A protein surface that places a helix of small and aliphatic residues beside asparagines, arginines and exposed backbone poses two chemical problems at once. A binder has to cover the nonpolar patch while supplying partners for the polar groups it takes out of water. Here the target is a DUF1659 domain-containing protein from Peptococcus simiae, and the binder is an antibody Fv. All structures and effects described are model-based predictions, untested by experiment.

Target sequence: MALTLKSKRLRVAMNVGEDAKGKKRIRSRSFANINFDANESQLHSACTAVASLLTGSPDEFSLVTENVLTAG

Starting binder: VH: QVQLLESGGKLVKPGGSLRLSCAASGFTISSDIMIWIRQAPGKGLEWISYILPGGDVTIYADSLMGRFTISRDNAKNSLYLQMNSLRTEDTAVYYCARIRLYKLRSGNYKPHLDHWGQGTLVTVSS VL: DIVMTQSPLSLPVTPGEPASISCRSSQSLLDSDGNTYLEWYLQKPGQSPQLLIYLVSKRHSGVPDRFSGSGSGTDFTLKISRVEAEDAGVYYCMQTYDFLLTFGGGTKVEIK

Modelled complex:
């Protein structure tokens, strides 16, 4: 039983302020063309760089992966 | 002084390939987001591709994904665009440009295209 | 992507006459911070584009006061009160609401 990586994307979620009730507004962006050989530190640095271009302050950075299950 | 100089534009046939280069001088591109922008004859400017400083994230215009590949070599202070499966509608002047952030009074940062190259002409014709 | 539409495509102008260029965005460029993220650029023949107007109506440093921008939401206008020979070139609107920057189709201002 093995997982084979099929795809990766980065999701950058930004806090862009609050609504009238003080609830956080979150705006997310996803980036699909990423270096599959990048380690977690390099991916975090890429998210930080992207966040510096976006309105708001960082809320959450995510790595989203899709894997194929294969019989081992 | 900051300069960007594109090269490699020429006449190619449909289905062909071409690699464009952009040499930077007067600054180091290692911390900048770089972009390719094109302008078809008699048409406006169209962004094609972005690349982040480390090169780990690239972004392409939807209609061009899969045919064009942006890359950078920070040690050579250069940006590249590999164009494959060229079509007649890819005929354009291709510019490279630098993105810098400007700070608003709100404290937010917004991108600014502060320097552009002179462009290199790609013609795709039978 | 945010689509930016400019009109007219070409604008022949007699020196000393006013000029007006329109730009429409496919969505509002007004952000939650109260700013509207619309810029105007001029590309003179053989030169790189240069910033004229940011935040709809604010002139960039060194831009003459004959250039003025206006508009809100999705509809924007650049006006030149008295066109001079050095104003010839292609004018672009550009949104900075989204960092995936998009441009209008351009308006070529020609001196007649």
């Amino acid at each position: 039983m093995a997982l084979t990586l099929k795809s990766k994307r980065l999701r950058v979620a930004m806090n862009v302020g609050e609504d009238a009730k003080g609830k956080k507004r979150i705006r997310s962006r996803s980036f699909a063309n990423i270096n599959f050989d990048a380690n977690e530190s390099q991916l975090h640095s890429a998210c930080t760089a992207v966040a510096s271009l976006l309105t708001g302050s960082p809320d959450e950075f995510s790595l989203v992966t899709e894997n194929v299950l294969t019989a081992g | 002084q900051v300069q960007l100089l594109e090269s490699g534009g020429k006449l190619v046939k449909p289905g062909g390939s071409l690699r464009l280069s952009c040499a930077a001088s007067g600054f180091t591109i290692s911390s900048d987001i770089m972009i390719w922008i094109r302008q078809a004859p008699g048409k406006g400017l169209e962004w094609i591709s972005y690349i982040l400083p480390g090169g780990d994230v690239t972004i392409y215009a939807d209609s061009l994904m899969g045919r064009f590949t942006i890359s950078r070599d920070n040690a050579k202070n250069s940006l590249y665009l590999q164009m494959n499966s060229l079509r007649t509608e890819d005929t354009a002047v291709y510019y490279c440009a630098r993105i810098r952030l400007y700070k608003l009074r709100s404290g937010n940062y917004k991108p600014h295209l502060d320097h552009w190259g002179q462009g290199t002409l790609v013609t795709v014709s039978s | 992507d945010i689509v930016m539409t400019q009109s007219p495509l070409s604008l022949p102008v007699t020196p000393g006459e006013p000029a007006s260029i329109s730009c429409r965005s496919s969505q509002s460029l007004l952000d939650s911070d109260g700013n509207t993220y619309l810029e105007w650029y001029l590309q003179k023949p053989g030169q790189s584009p240069q910033l004229l107007i940011y935040l709809v109506s604010k002139r960039h440093s060194g831009v003459p006061d004959r250039f003025s921008g206006s508009g809100s939401g999705t509809d924007f206008t650049l006006k030149i009160s008295r066109v001079e020979a050095e104003d010839a070139g292609v004018y672009y609107c550009m949104q900075t609401y989204d960092f995936l920057l998009t441009f209008g189709g351009g308006t070529k201002v020609e001196i007649k």

Numbering runs sequentially along each chain rather than following an antibody scheme. At the start, heavy-chain I33, L52 and L101 cover the target helix at A49, V50, S52 and L53, while heavy-chain D56 and T58 hydrogen-bond to target N35 and N33. Light-chain D98 forms a salt bridge with target R29, and light-chain F99 lies against target R29, F31, L53 and L54. Each step mutates the best design so far, called the template, and is judged against it.

Carrying heavy-chain L52→R + D56→P and light-chain S32→R + D98→G, the binder is probably far weaker than the template. No reliable pose emerges, so only the old contacts can guide us. Arginine brings charge to where leucine covered target A49 and V50, proline lacks aspartate's backbone NH and carboxylate for bonding to target N35, and glycine cannot pair with target R29. Light-chain S32 also had a hydrogen bond, to the target V16 backbone. Any of these changes could be responsible.

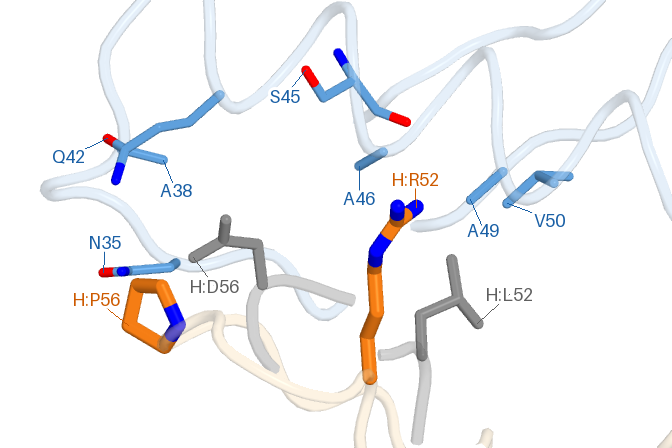
Heavy-chain L52→R + D56→P, laid onto the template's pose near target N35, A49 and V50, with old side chains gray, new ones orange and target residues blue. These views use one predicted model apiece and draw its polar contacts as dashes; the discussion ignores those that don't recur across predictions.

Light-chain L100→K, applied to the starting binder, yields a much tighter predicted binder. Neither leucine nor lysine makes lasting contact with the target, so the contacts do not explain the gain. An indirect effect on CDR-L3, which also holds light-chain D98 and F99, is conceivable. This variant becomes the template.

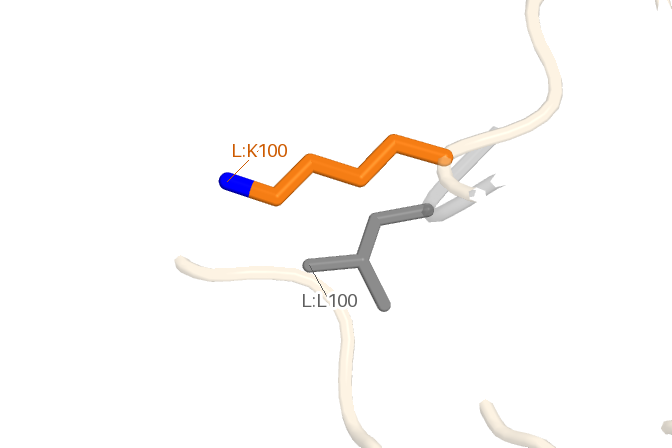
Light-chain L100→K, with no target residue near enough to draw.

Binding is next evaluated for heavy-chain S31→D + D32→N + R100→D + P111→I, which is predicted to hurt it. The first three positions stay off the target, while isoleucine in CDR-H3 adds target S52 to proline's contact with L53. Over in CDR-H2, heavy-chain D56 loses its hold on target N35, and heavy-chain G55 takes over the backbone bond. That shift may outweigh the added packing, and the template stays.

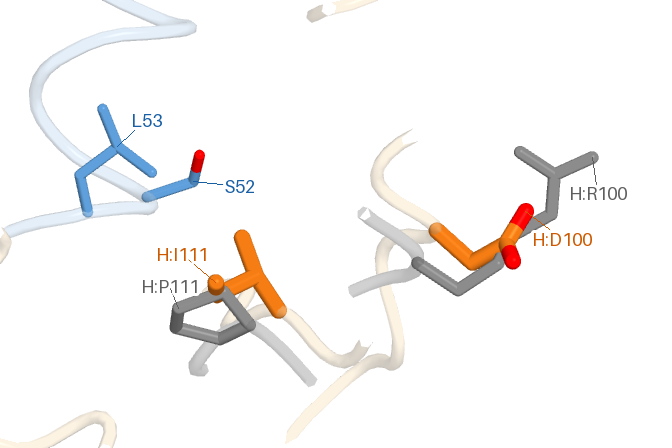
Heavy-chain P111→I + R100→D, with target S52 and L53.

Heavy-chain Y109→Q likely makes the binder much looser than the template. Tyrosine only grazes target S52, and glutamine brushes S52, L53 and L54 no more firmly. Yet heavy-chain D56, in another loop, again loses its hydrogen bonds to target N35. Since this mutation comes alone, we can infer that the tyrosine matters beyond its direct contact, perhaps by supporting CDR-H3 and the way the binder sits.

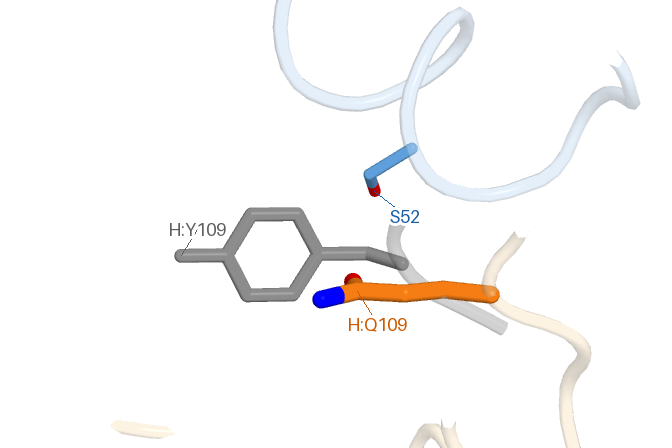
Heavy-chain Y109→Q beside target S52.

In the variant with heavy-chain I33→Y + L101→A + P111→Q and light-chain Y97→G, predicted recognition of the target is far poorer than in the template. The new tyrosine and glutamine hydrogen-bond to the backbone of target A49 and S52, respectively. However, alanine gives up leucine's packing on target S52, and glycine retains little of tyrosine's contact with target T55. New hydrogen bonds must pay for displacing water, and these apparently fail to offset the lost packing.

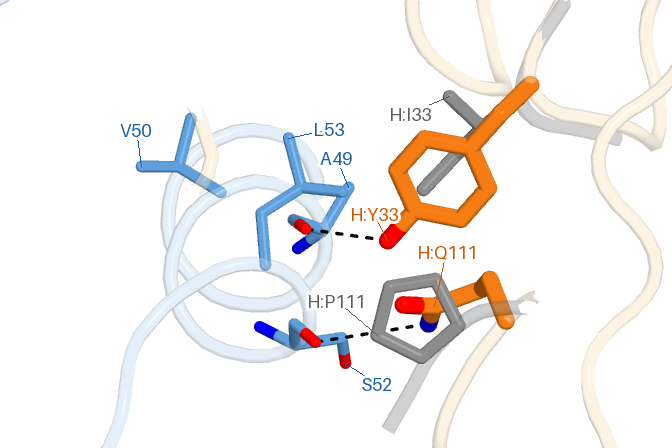
Heavy-chain I33→Y + P111→Q, with target A49, V50, S52 and L53.

The computed outcome of heavy-chain Y50→F + L52→H + D56→G and light-chain S32→T is a strongly destabilized complex, with no dependable pose. The substitutions at heavy-chain 50, against target L53, and at light-chain 32 look conservative. Histidine, though, puts a polar ring beside target A49 and V50, and glycine removes a side chain that touched target N35 and A38. These two are plausible suspects, but neither is isolated.

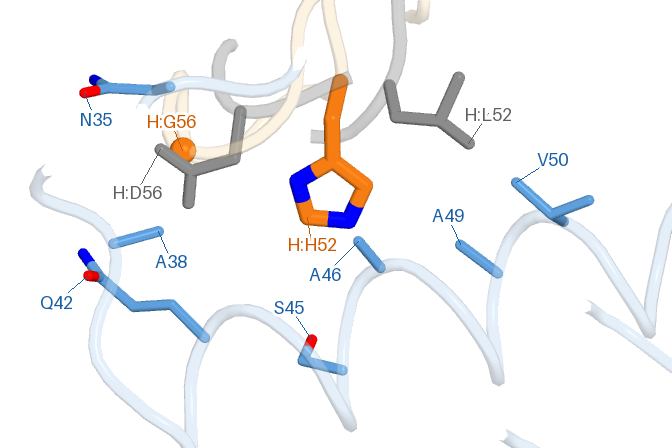
Heavy-chain D56→G + L52→H, with target N35, A38, A49 and V50.

Carrying heavy-chain K110→N, the binder is probably much weaker than the template. The long lysine in CDR-H3 lightly touches target S52, L53 and T55, whereas the shorter, neutral asparagine keeps no steady contact. Heavy-chain D56 also slips away from target A38. Reach or positive charge may matter here, although such faint contacts hardly account for so large a loss.

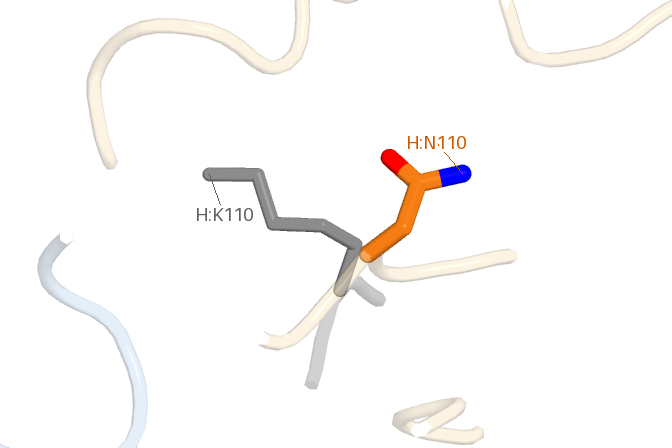
Heavy-chain K110→N, with the template laid onto the new pose and no target residue in drawing range.

Light-chain Y37→F, applied to the template, yields a tighter predicted binder. The mutation removes just a hydroxyl from CDR-L1, and neither ring steadily touches the target. The gains appear elsewhere, as heavy-chain N108 now hydrogen-bonds to and rests on target S57, and light-chain Y97 adds a hydrogen bond to target T55 involving backbone. Losing the hydroxyl may let the neighboring loops settle closer. The mutation joins the template.

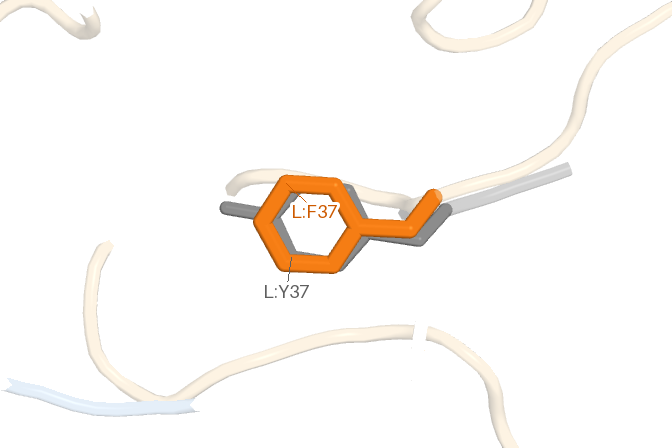
Light-chain Y37→F, with no target residue close enough to appear.

Evaluated next, heavy-chain S30→R + L52→I + P111→I + D114→A is predicted to help binding. Positions 30 and 114 lie off the target. Isoleucine 52 remains aliphatic but moves its contact along the target helix, from A49 and V50 to A46 and A49, while isoleucine 111 covers target S52 and L53. Heavy-chain K110 gains a hydrogen bond to the target L53 backbone and light-chain F37 reaches target T55, though heavy-chain L101 leaves target S52. A better fit to the helix is a reasonable inference, but credit belongs to the set, especially as P111→I also appeared in a weaker variant. All four mutations enter the template.

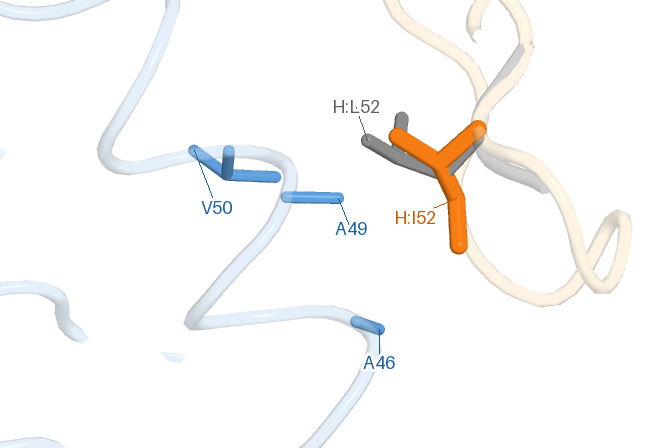
Heavy-chain L52→I against target A46, A49 and V50.

Heavy-chain Y50→R + I111→T and light-chain S32→G + Y97→P likely make the binder far looser than the template. The model cannot place this variant with confidence. Two residues that covered nonpolar target L53 become charged or polar, and proline removes both the ring and the backbone NH of a residue that engaged target T55. These seem costlier than losing light-chain S32, which by now only skims target V16 and G17.

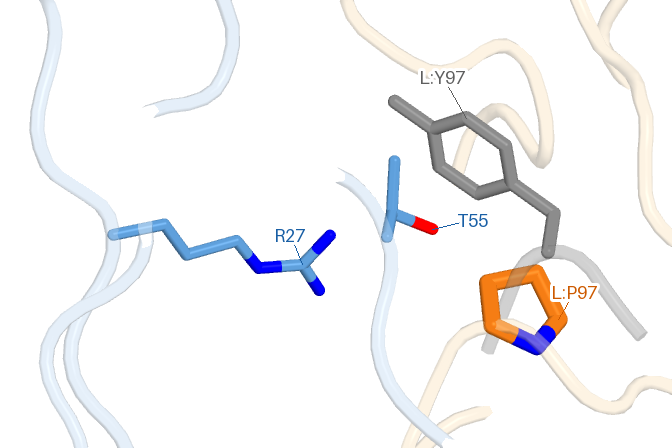
Light-chain Y97→P, with target R27 and T55.

In the variant with heavy-chain R30→S + R105→P and light-chain D33→K + V56→L, predicted recognition is about equal to the template's. Only light-chain D33 had any contact, a faint one with target S57, and lysine drops it. Unless effects cancel, these positions are tolerant, which suggests that the arginine at heavy-chain 30 contributed little to the earlier gain. The template is retained.

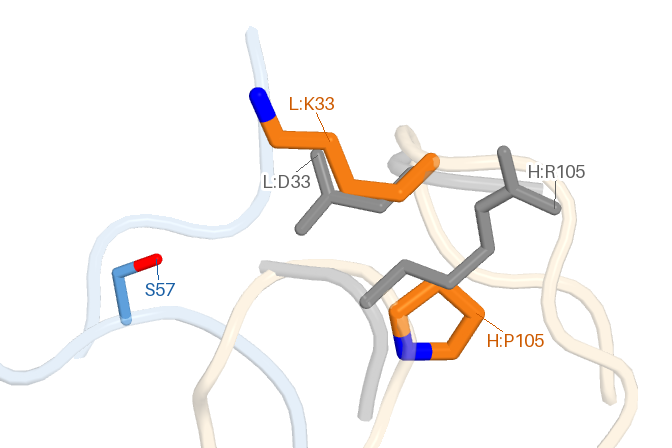
Light-chain D33→K and heavy-chain R105→P, with target S57.

Light-chain S32→L leaves the modelled complex about as stable as the template's. Leucine packs against target N15, V16 and G17, where serine made only glancing contact. The extra surface brings no clear benefit, perhaps because this edge of the site remains open to water, and the mutation is not kept.

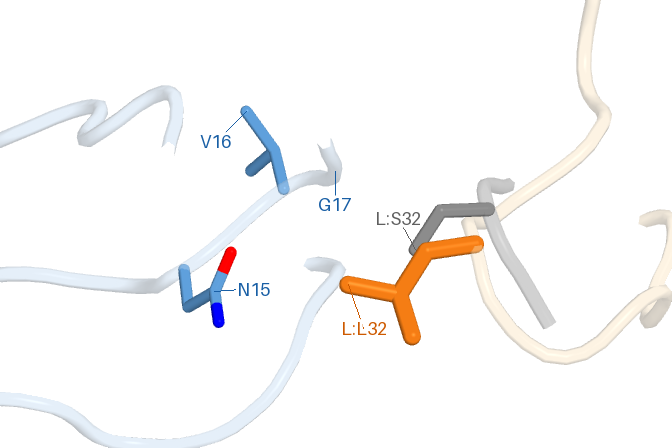
Light-chain S32→L beside target N15, V16 and G17.

Carrying heavy-chain I52→F + D56→G + Y109→K and light-chain T36→I, the binder is probably weaker than the template. Phenylalanine spreads over target A49, V50 and L53, while heavy-chain I33 loses L53, possibly crowded out. Glycine gives up the hydrogen bonds to target N35, and heavy-chain Y60 loses target N33. Lysine grazes target S52 as tyrosine did, and light-chain 36 stays out of contact. The loosened grip on the asparagines is one likely cost.

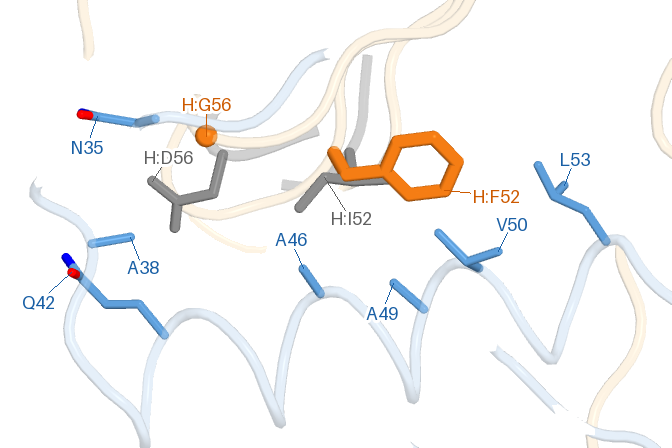
Heavy-chain D56→G + I52→F, with target N35, A38, A46, A49, V50 and L53.

Light-chain S32→I, applied to the template, yields a binder predicted to be roughly equivalent. Isoleucine rests on target V16 and G17 but, like leucine, offers no evident advantage. Aliphatic bulk seems tolerated here without being rewarded, and serine stays.

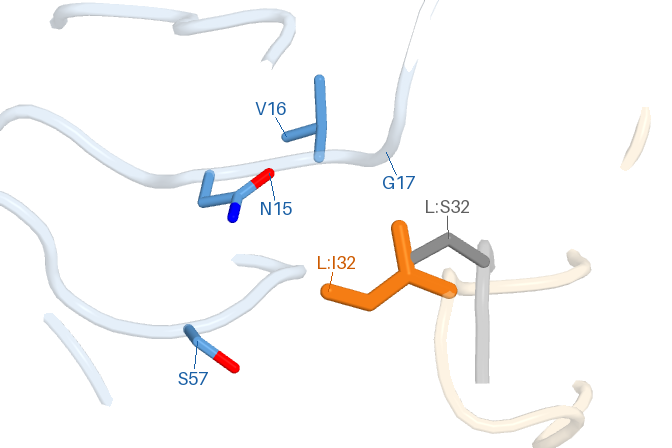
Light-chain S32→I, with target N15, V16, G17 and S57.

Binding is evaluated for heavy-chain D56→E + Y109→F + I111→V and light-chain Y97→R, which is expected to reduce it. The longer glutamate keeps the backbone bond to target N35 but loses the other hydrogen bond and extends toward target Q42. Arginine still touches target T55, yet loses the hydrogen bond there and brings positive charge close to target R27. Phenylalanine and valine preserve their predecessors' contacts, so the lost bonds and the repulsion are the likelier causes.

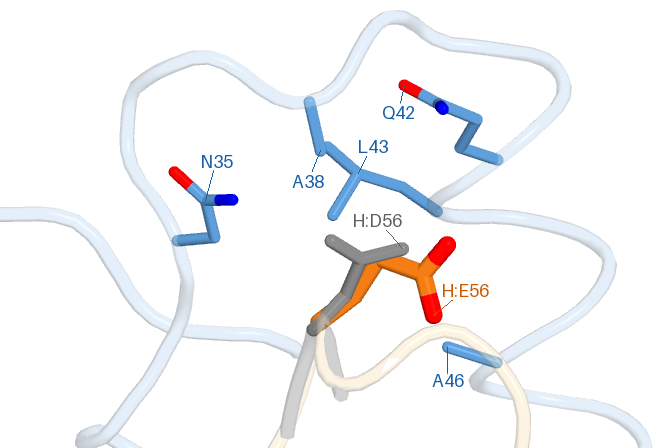
Heavy-chain D56→E, with target N35, A38 and Q42.

The best design overall carries heavy-chain S30→R + L52→I + P111→I + D114→A and light-chain Y37→F + L100→K. It has a confidently modelled interface and is predicted to bind far better than the starting binder.

Final binder: VH: QVQLLESGGKLVKPGGSLRLSCAASGFTIRSDIMIWIRQAPGKGLEWISYIIPGGDVTIYADSLMGRFTISRDNAKNSLYLQMNSLRTEDTAVYYCARIRLYKLRSGNYKIHLAHWGQGTLVTVSS VL: DIVMTQSPLSLPVTPGEPASISCRSSQSLLDSDGNTFLEWYLQKPGQSPQLLIYLVSKRHSGVPDRFSGSGSGTDFTLKISRVEAEDAGVYYCMQTYDFKLTFGGGTKVEIK

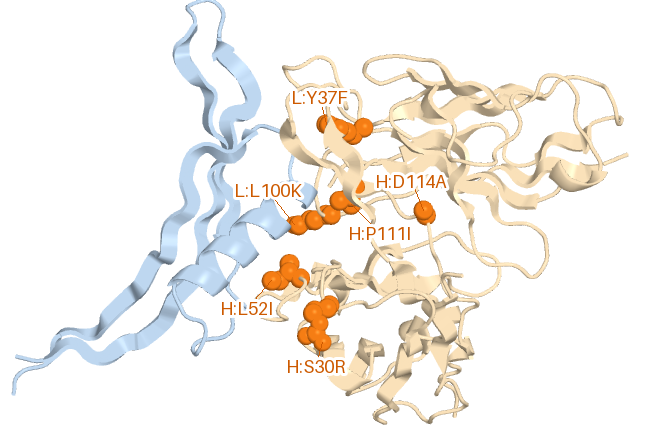
The final complex, with the target pale blue, the binder pale orange and side chains changed from the start as orange spheres.

For this target, the predictions favor nonpolar cover of the helix from A46 to L53, supplied by isoleucines at heavy-chain 33, 52 and 111 and aromatic rings at heavy-chain 50 and light-chain 99. Around that patch they favor heavy-chain D56 and T58 bonding to target N35 and N33, light-chain D98 pairing with target R29, light-chain Y97 on target T55, and heavy-chain N108 on target S57. Supporting positions count too, with single mutations backing tyrosine at heavy-chain 109, lysine at heavy-chain 110 and light-chain 100, and phenylalanine at light-chain 37.

On the less direct evidence of combined mutations, the predictions disfavor charged, polar or bulkier replacements for the isoleucines facing the helix, any substitution tried for heavy-chain D56 or light-chain Y97, and positive charge near target R27. Added packing at light-chain 32 is predicted to gain nothing appreciable.